Substitutions in a nanobody designed against a Streptomyces DUF6415 protein

The target was a DUF6415 family natural product biosynthesis protein from Streptomyces.

Target sequence: MANATAPETKGADRTVQVDVKSIRATTDLLLSPDPGFPGIGEEDNWETLYLLLRGLIMTLIPQVEIRMMGLPESDVPRACASACIGEAQMRLRIGLGDQQGVRIAVAQRLARSVKALLDHYENLASESHT

Starting nanobody, numbered sequentially along the chain: EVKLVESGGGLVQPGGSLRLSCAASGSDFTFDLAGWYRQTPGKQRDLVADINVNGRKFYGDSVKGRFTISRDNTKNTVYLQMNSLKPEDTAVYYCYGLKNFRTVYWGQGTQVTVSS

A model of the two together, with the target as the first chain:
């Protein structure tokens, strides 16, 4: 579980840090063949999860944007990341819904965007490419 | 232990303005995401607006251009400035805050009524 420990970064201009390992564990669980949310059962698991996933998307988008802006406009990975951001922004409009089946499908759509944003985040930061 | 307290609701004429506040009490922390939902009787909750810790904002289509969300992290408070109010904006407005990408806190709701 991530703590509110002071961010370590030395004078970085981005202060928001994401716990990639924890985020991937959450998305892997949601996208598994037997989806569920057994670790976040405080009050309303699906409503909490929905807001959590929205928060992750809104946090990850600017981090991907920073990395893609360091690449030429003709760069194919940059274009793919841009398309992923556009899709994620559209998915932020999706309401949670009333029925459990709808709630699961909504959470899975948001989780797919979180996973894709993380993939682009890591791919655009490759240090030993070539 | 953490409580969200909404204020600023009430009755207003069409075209008027209201400013909602949502203050966190109890502990000194900053929400990763905070915002407002509204609910009209018999309908689903409708996302009004939310804002992350870095100030990135999202607005529902029906309020974009008329409402402004902001936050003051030193006071653990989120504000919703509602301008050009319409009868369709009549609802109970709930604030929420997400902490540590894990725990969601909800306010008790404040009524906004737009009527002549």
């Amino acid at each position: 579980m991530a703590n509110a420990t002071a961010p370590e970064t030395k004078g970085a201009d981005r202060t928001v840090q994401v716990d990639v390992k924890s985020i991937r564990a959450t998305t892997d669980l949601l996208l598994s063949p037997d989806p569920g949310f057994p670790g976040i059962g405080e009050e309303d698991n699906w409503e909490t999860l929905y807001l959590l996933l929205r928060g992750l998307i809104m946090t990850l988008i600017p981090q991907v944007e920073i990395r893609m802006m360091g690449l030429p406009e003709s760069d194919v990975p940059r274009a793919c990341a841009s398309a992923c951001i556009g899709e994620a922004q559209m998915r932020l409009r999706i309401g949670l819904g009333d029925q459990q089946g709808v709630r699961i499908a909504v959470a899975q759509r948001l989780a797919r965007s979180v996973k894709a944003l993380l993939d682009h985040y890591e791919n655009l930061a490759s240090e030993s490419h070539t | 232990e953490v409580k969200l307290v909404e204020s600023g609701g009430g009755l207003v004429q069409p075209g008027g303005s209201l400013r909602l506040s949502c203050a966190a009490s109890g502990s000194d922390f900053t929400f990763d995401l905070a915002g407002w939902y509204r609910q009209t009787p018999g309908k689903q909750r409708d996302l009004v607006a939310d804002i992350n810790v870095n100030g990135r904002k999202f607005y529902g289509d029906s309020v974009k251009g008329r409402f402004t969300i902001s936050r003051d992290n030193t006071k653990n408070t989120v504000y919703l400035q509602m301008n050009s109010l319409k009868p369709e904006d009549t609802a109970v407005y709930y604030c929420y805050g997400l902490k540590n990408f894990r725990t969601v806190y909800w306010g008790q709701g404040t009524q906004v009524t737009v009527s002549s």

All structures and changes in binding described here were computed, and none was measured.

1. The binder was altered by Tyr96 to Arg, in CDR3, and its predicted grip on the target was greatly loosened. The tyrosine had rested against Leu51, in a target helix, whereas the arginine variant could not be placed reliably on the target. A flexible, charged side chain was probably a poor replacement for a ring beside that nonpolar leucine.

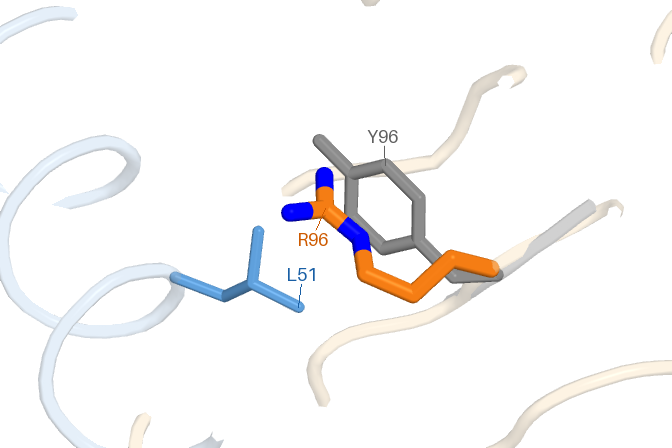
Tyr96 to Arg, overlaid on the parent pose beside target Leu51, with the old side chain gray, the new one orange and target residues blue. Here and below, any dashes link polar atoms that lie close in one sampled model; some don't hold up in repeat predictions, and the text doesn't count them.

2. With Leu33 to His in place in CDR1, the binder was predicted to fall far short of the parent sequence. Leucine had lain against the target's Arg54, Gly55 and Met58, and histidine left the binding pose uncertain. Glycine has no side chain, so it exposes a shallow patch of helix that a nonpolar group can cover. A rigid, polar ring may have suited that patch badly.

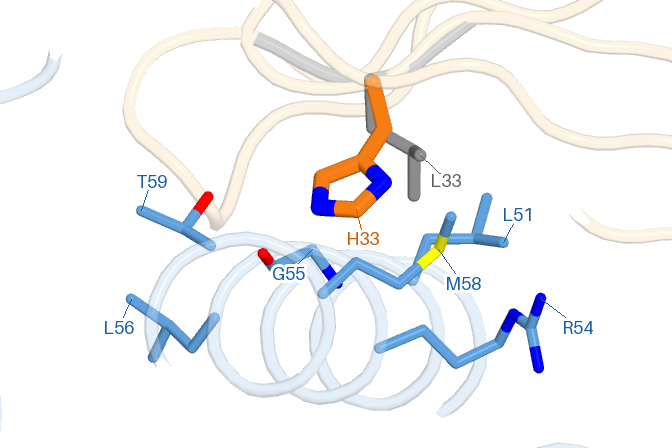
Leu33 to His, overlaid on the parent pose near target Arg54, Gly55 and Met58.

3. Asp50 to Asn, in CDR2, sharply weakened the predicted affinity. The aspartate had formed a salt bridge with the target's Arg54, and with asparagine no dependable pose emerged. Because these side chains are almost the same size and shape, the comparison pointed to the negative charge as the important feature.

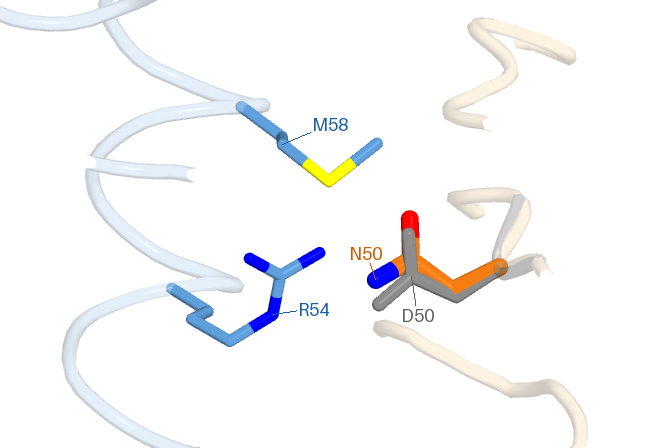
Asp50 to Asn, overlaid on the parent pose near target Arg54 and Met58.

4. Against the parent sequence, Phe58 to Trp in CDR2 likely tied on predicted binding. The binder's phenylalanine had touched Met58, Leu92 and Arg93 of the target. Tryptophan kept Leu92 and Arg93, exchanged Met58 for Arg54, and hydrogen-bonded to the Leu92 backbone. The site evidently had room for a larger ring, but the added bond brought no net gain, and Phe58 stayed.

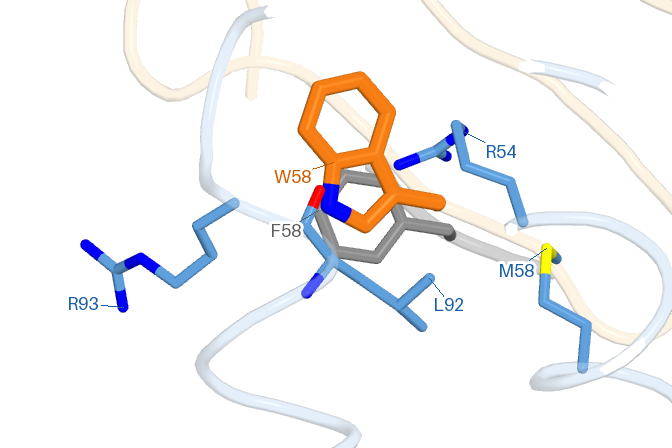
Phe58 to Trp in the binder, with target Arg54, Met58, Leu92 and Arg93.

5. The Tyr96 to Phe variant was computed to preserve affinity. Phenylalanine sat against the target's Leu51 just as tyrosine had. Taken with the arginine result, this suggested that the ring did the useful work and the hydroxyl was dispensable. With nothing gained, the parent sequence kept Tyr96.

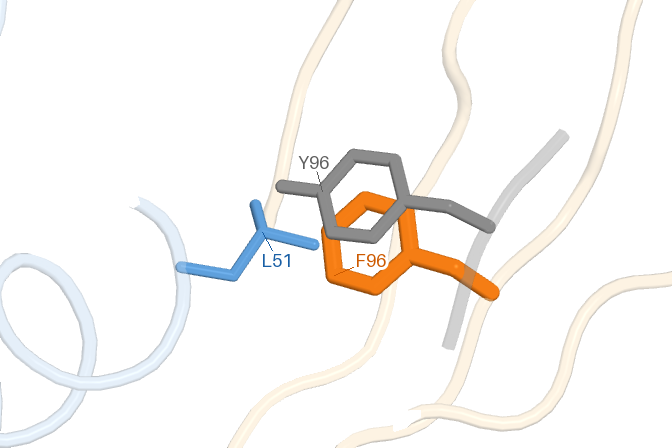
Tyr96 to Phe beside target Leu51.

6. Changing Arg56 to Phe, in CDR2, left the binder's modelled grip about as it was. Arginine had stretched across the target's Met58, Ile61 and Pro62 and made a salt bridge with Glu65. Phenylalanine covered the same nonpolar residues without the bridge, and the binder's Asp50 came into contact with Met58. The ring's packing may have compensated for the lost charge pair. The substitution was not kept.

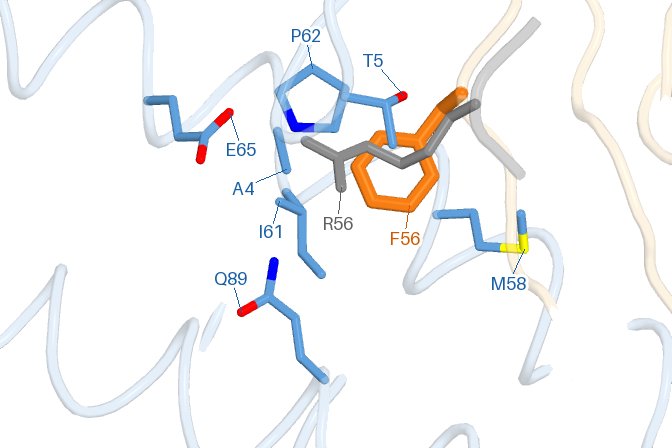
Arg56 to Phe, with target Met58, Ile61, Pro62 and Glu65.

7. With Asp50 to Gly in place, the binder badly underperformed the parent sequence in the predictions. The salt bridge to the target's Arg54 vanished, glycine made no lasting contact, and the nanobody adopted a different pose. As with asparagine, removing the charge was costly, which suggested that this ion pair helped set the binder's orientation.

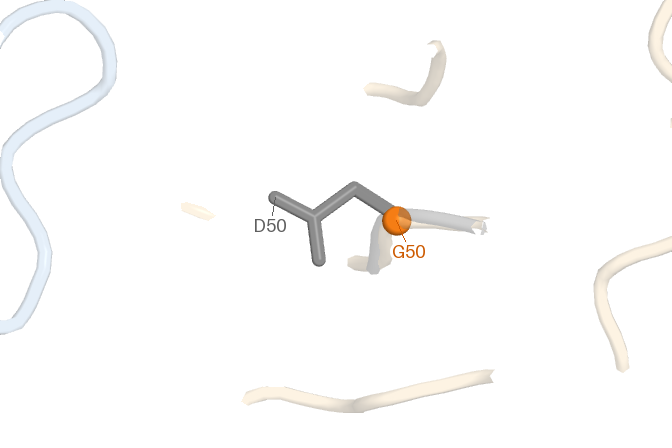
Asp50 to Gly, with the parent binder overlaid on the variant's pose and no target residue near enough to draw.

8. Leu33 to Phe weakened the expected affinity. Phenylalanine touched the same target residues as leucine, namely Arg54, Gly55 and Met58, so the contacts alone did not explain the loss. One possibility was that a broad, flat ring fitted this close approach to the helix less well than a branched aliphatic side chain.

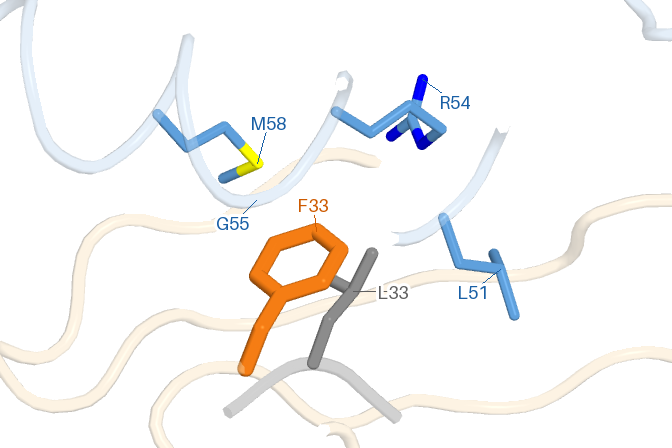
Leu33 to Phe, with target Leu51, Arg54, Gly55 and Met58.

9. Against the parent sequence, Arg56 to Tyr likely won on predicted binding. Tyrosine kept the packing on the target's Met58, Ile61 and Pro62 and replaced the Glu65 salt bridge with a hydrogen bond to Gln89. The binder's Asp50 also gained contact with Met58. Phenylalanine had produced the same packing and only tied, so the hydroxyl and its bond to Gln89 were the probable source of the gain. This variant became the parent sequence.

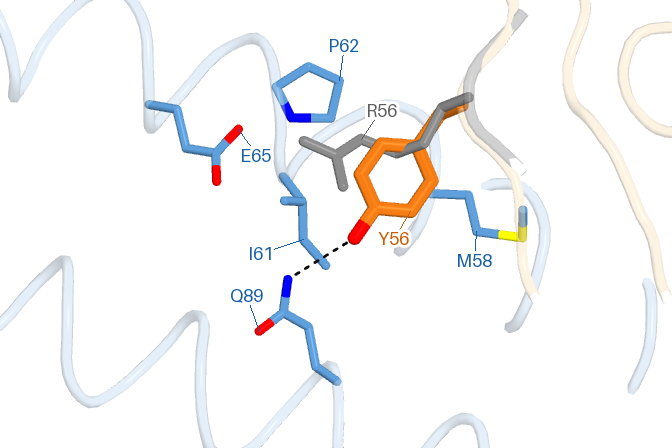
Arg56 to Tyr, with target Met58, Ile61, Pro62, Glu65 and Gln89.

10. The Tyr56 to Asn variant was predicted to have much lower affinity. Asparagine only grazed the target's Met58 and Pro62 and reached neither Ile61 nor Gln89. The binder's Asp50 and Phe58 also lost their contact with Met58. Elsewhere, binder Tyr37, Arg45 and Leu98 picked up contacts with target Tyr50, Glu47 and Leu52, respectively, but these did not make up the difference. A short polar side chain apparently left the nonpolar patch poorly covered.

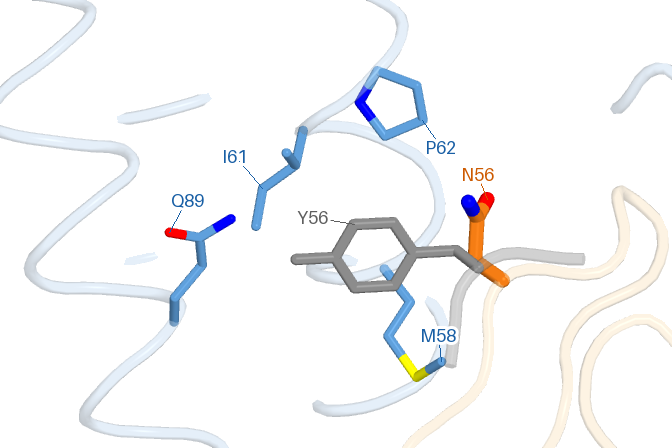
Tyr56 to Asn, with target Met58, Ile61, Pro62 and Gln89.

11. The binder was altered by Thr30 to Ile, in CDR1, and its computed grip was essentially unchanged. Neither residue made persistent contact with the target, so the extra nonpolar surface had little to act on. The binder's Phe58 lost its contact with target Met58, without an evident cost. Thr30 was retained.

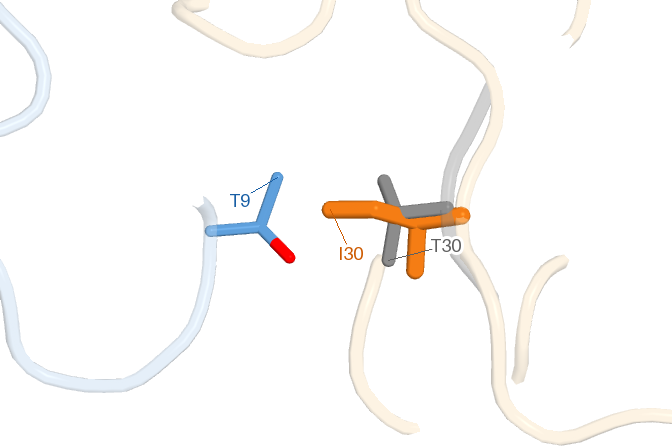
Thr30 to Ile near target Thr9.

12. With Asn52 to Ser in place in CDR2, the binder was predicted to outperform the parent sequence. Serine preserved asparagine's hydrogen bond to the backbone of target Met58 and also packed against that residue. The pose shifted, and the binder's Asn54 gained contacts with target Val16 and Pro62 and a hydrogen bond to the Thr59 backbone. Binder Gln44 lost its packing on target Asp98. The smaller side chain may have let CDR2 settle closer to the helix. Ser52 joined Tyr56 in the parent sequence.

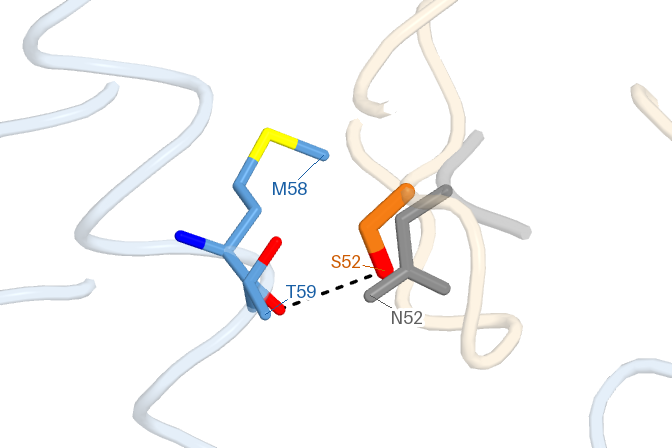
Asn52 to Ser, with target Met58 and Thr59.

13. Lys57 to Val, in CDR2, left the predicted affinity about where it was. Lysine had only brushed the target's Thr9 and Met58, and valine only brushed Met58. Although it lay beside Tyr56 in the binder, this position seemed to contribute little through its side chain. Lys57 stayed.

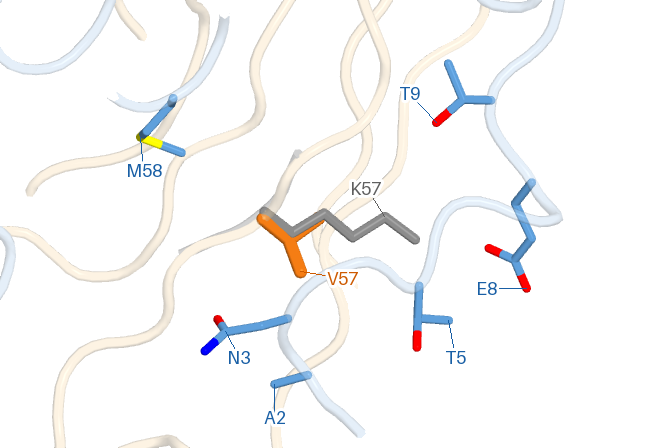
Lys57 to Val, with nearby target residues including Glu8, Thr9 and Met58.

14. Against the parent sequence, Tyr56 to Thr likely lost by a wide margin on predicted binding. Threonine touched the target's Met58 and hydrogen-bonded to its backbone, but gave up Ile61, Pro62 and Gln89. The pose moved, binder Ser52 lost its own bond to the Met58 backbone, and binder Trp106 gained contact with target Glu47. Like asparagine, threonine was probably too short to span the patch that arginine, phenylalanine and tyrosine had all covered.

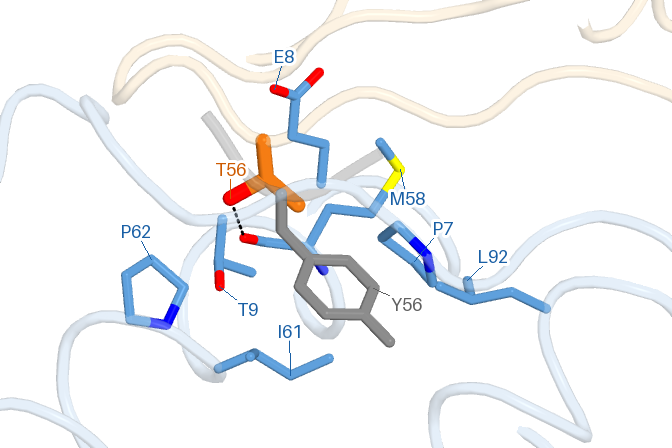
Tyr56 to Thr, with target residues including Met58, Ile61, Pro62 and Leu92.

15. The Phe101 to Tyr variant, in CDR3, was modelled as affinity-preserving. Phenylalanine had lain against the target's Gly55, Leu56 and Thr59. Tyrosine stayed on Gly55 and Leu56 and met Thr59 through a hydrogen bond instead. A polar group must give up bonds to water to bond with a protein, which may explain why the exchange was neutral. Phe101 was retained.

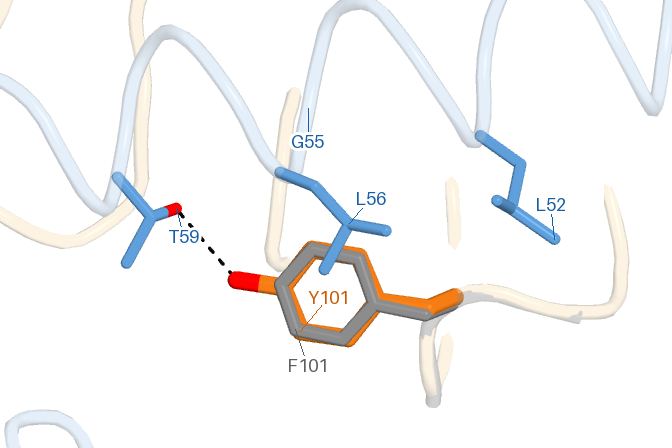
Phe101 to Tyr, with target Leu52, Gly55, Leu56 and Thr59.

16. Changing Phe29 to Val, in CDR1, kept the binder's expected grip much as it was. Neither side chain engaged the target consistently, which fitted the lack of effect from this considerable reduction in size. The substitution was not carried forward.

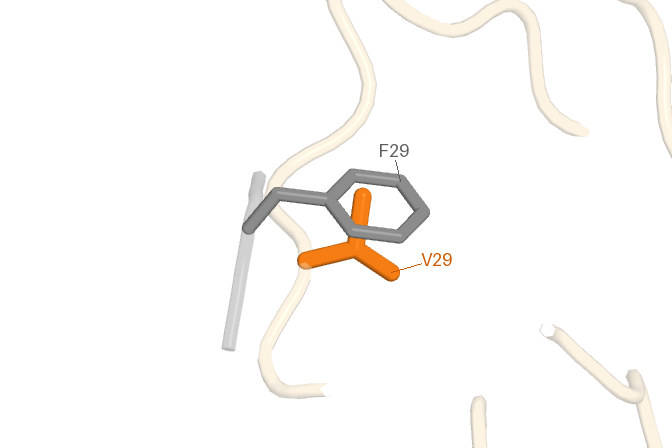
Phe29 to Val, with no target residue close enough to be shown.

17. With Leu33 to Ser in place, the binder underperformed the parent sequence in predicted binding. Serine lost the target's Arg54 and made only glancing contact with Gly55 and Met58, while the binder's Asn54 lost its contact with target Val16. Serine was probably too small and polar to cover the patch. Together with the histidine and phenylalanine results, this suggested that both the shape and the nonpolar character of leucine mattered, and Leu33 stayed.

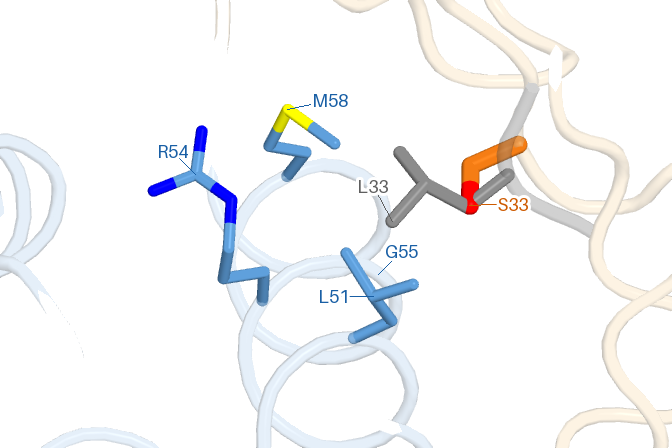
Leu33 to Ser, with target Leu51, Arg54, Gly55 and Met58.

The best design overall carried Arg56 to Tyr and Asn52 to Ser. It was predicted to bind far better than the starting nanobody, and its interface was modelled with confidence.

Final sequence: EVKLVESGGGLVQPGGSLRLSCAASGSDFTFDLAGWYRQTPGKQRDLVADISVNGYKFYGDSVKGRFTISRDNTKNTVYLQMNSLKPEDTAVYYCYGLKNFRTVYWGQGTQVTVSS

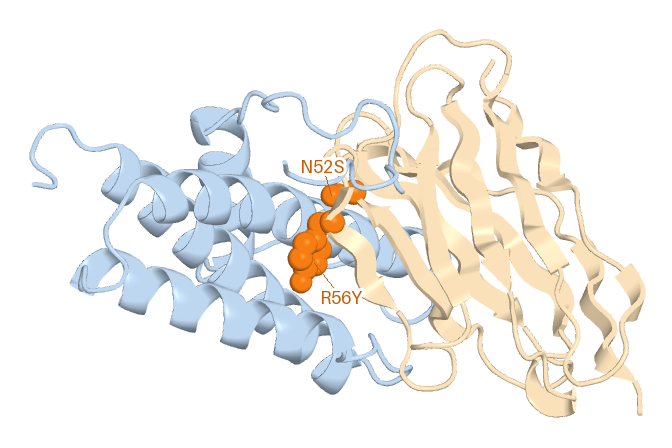
The final complex, with the target pale blue, the binder pale orange and the substituted side chains, Ser52 and Tyr56, as orange spheres.

The predictions favored a binder that covered the target's helical face from Leu51 to Pro62, with Arg54 and Met58 at its center. At binder position 50 they favored a negative charge, supplied by aspartate, opposite Arg54. At position 33 they favored leucine over Arg54, Gly55 and Met58. Position 56 called for a long or aromatic side chain across Met58, Ile61 and Pro62, with tyrosine preferred, probably because it also reached Gln89. At position 52, the small serine did better than asparagine while keeping the hydrogen bond to the Met58 backbone.

Aromatic residues at other binder positions allowed more freedom. Tyr or Phe served at 96 against target Leu51, Phe or Trp at 58 against target Leu92 and Arg93, and Phe or Tyr at 101 against target Gly55, Leu56 and Thr59. The substitutions tried at binder positions 29, 30 and 57 made little difference. The final model also had a salt bridge from binder Asp61 to target Arg93, and backbone hydrogen bonds from binder Arg71 and Asn73 to target Lys10, though no trial tested their importance.

The predictions argued against neutralizing the binder's Asp50, placing a short polar residue at 56, putting arginine at 96, or replacing Leu33 with a ring or with serine. An added hydrogen bond was not enough by itself, as Trp58, Tyr101 and Thr56 showed. The favored designs gained their polar contacts while keeping the target's nonpolar surface covered.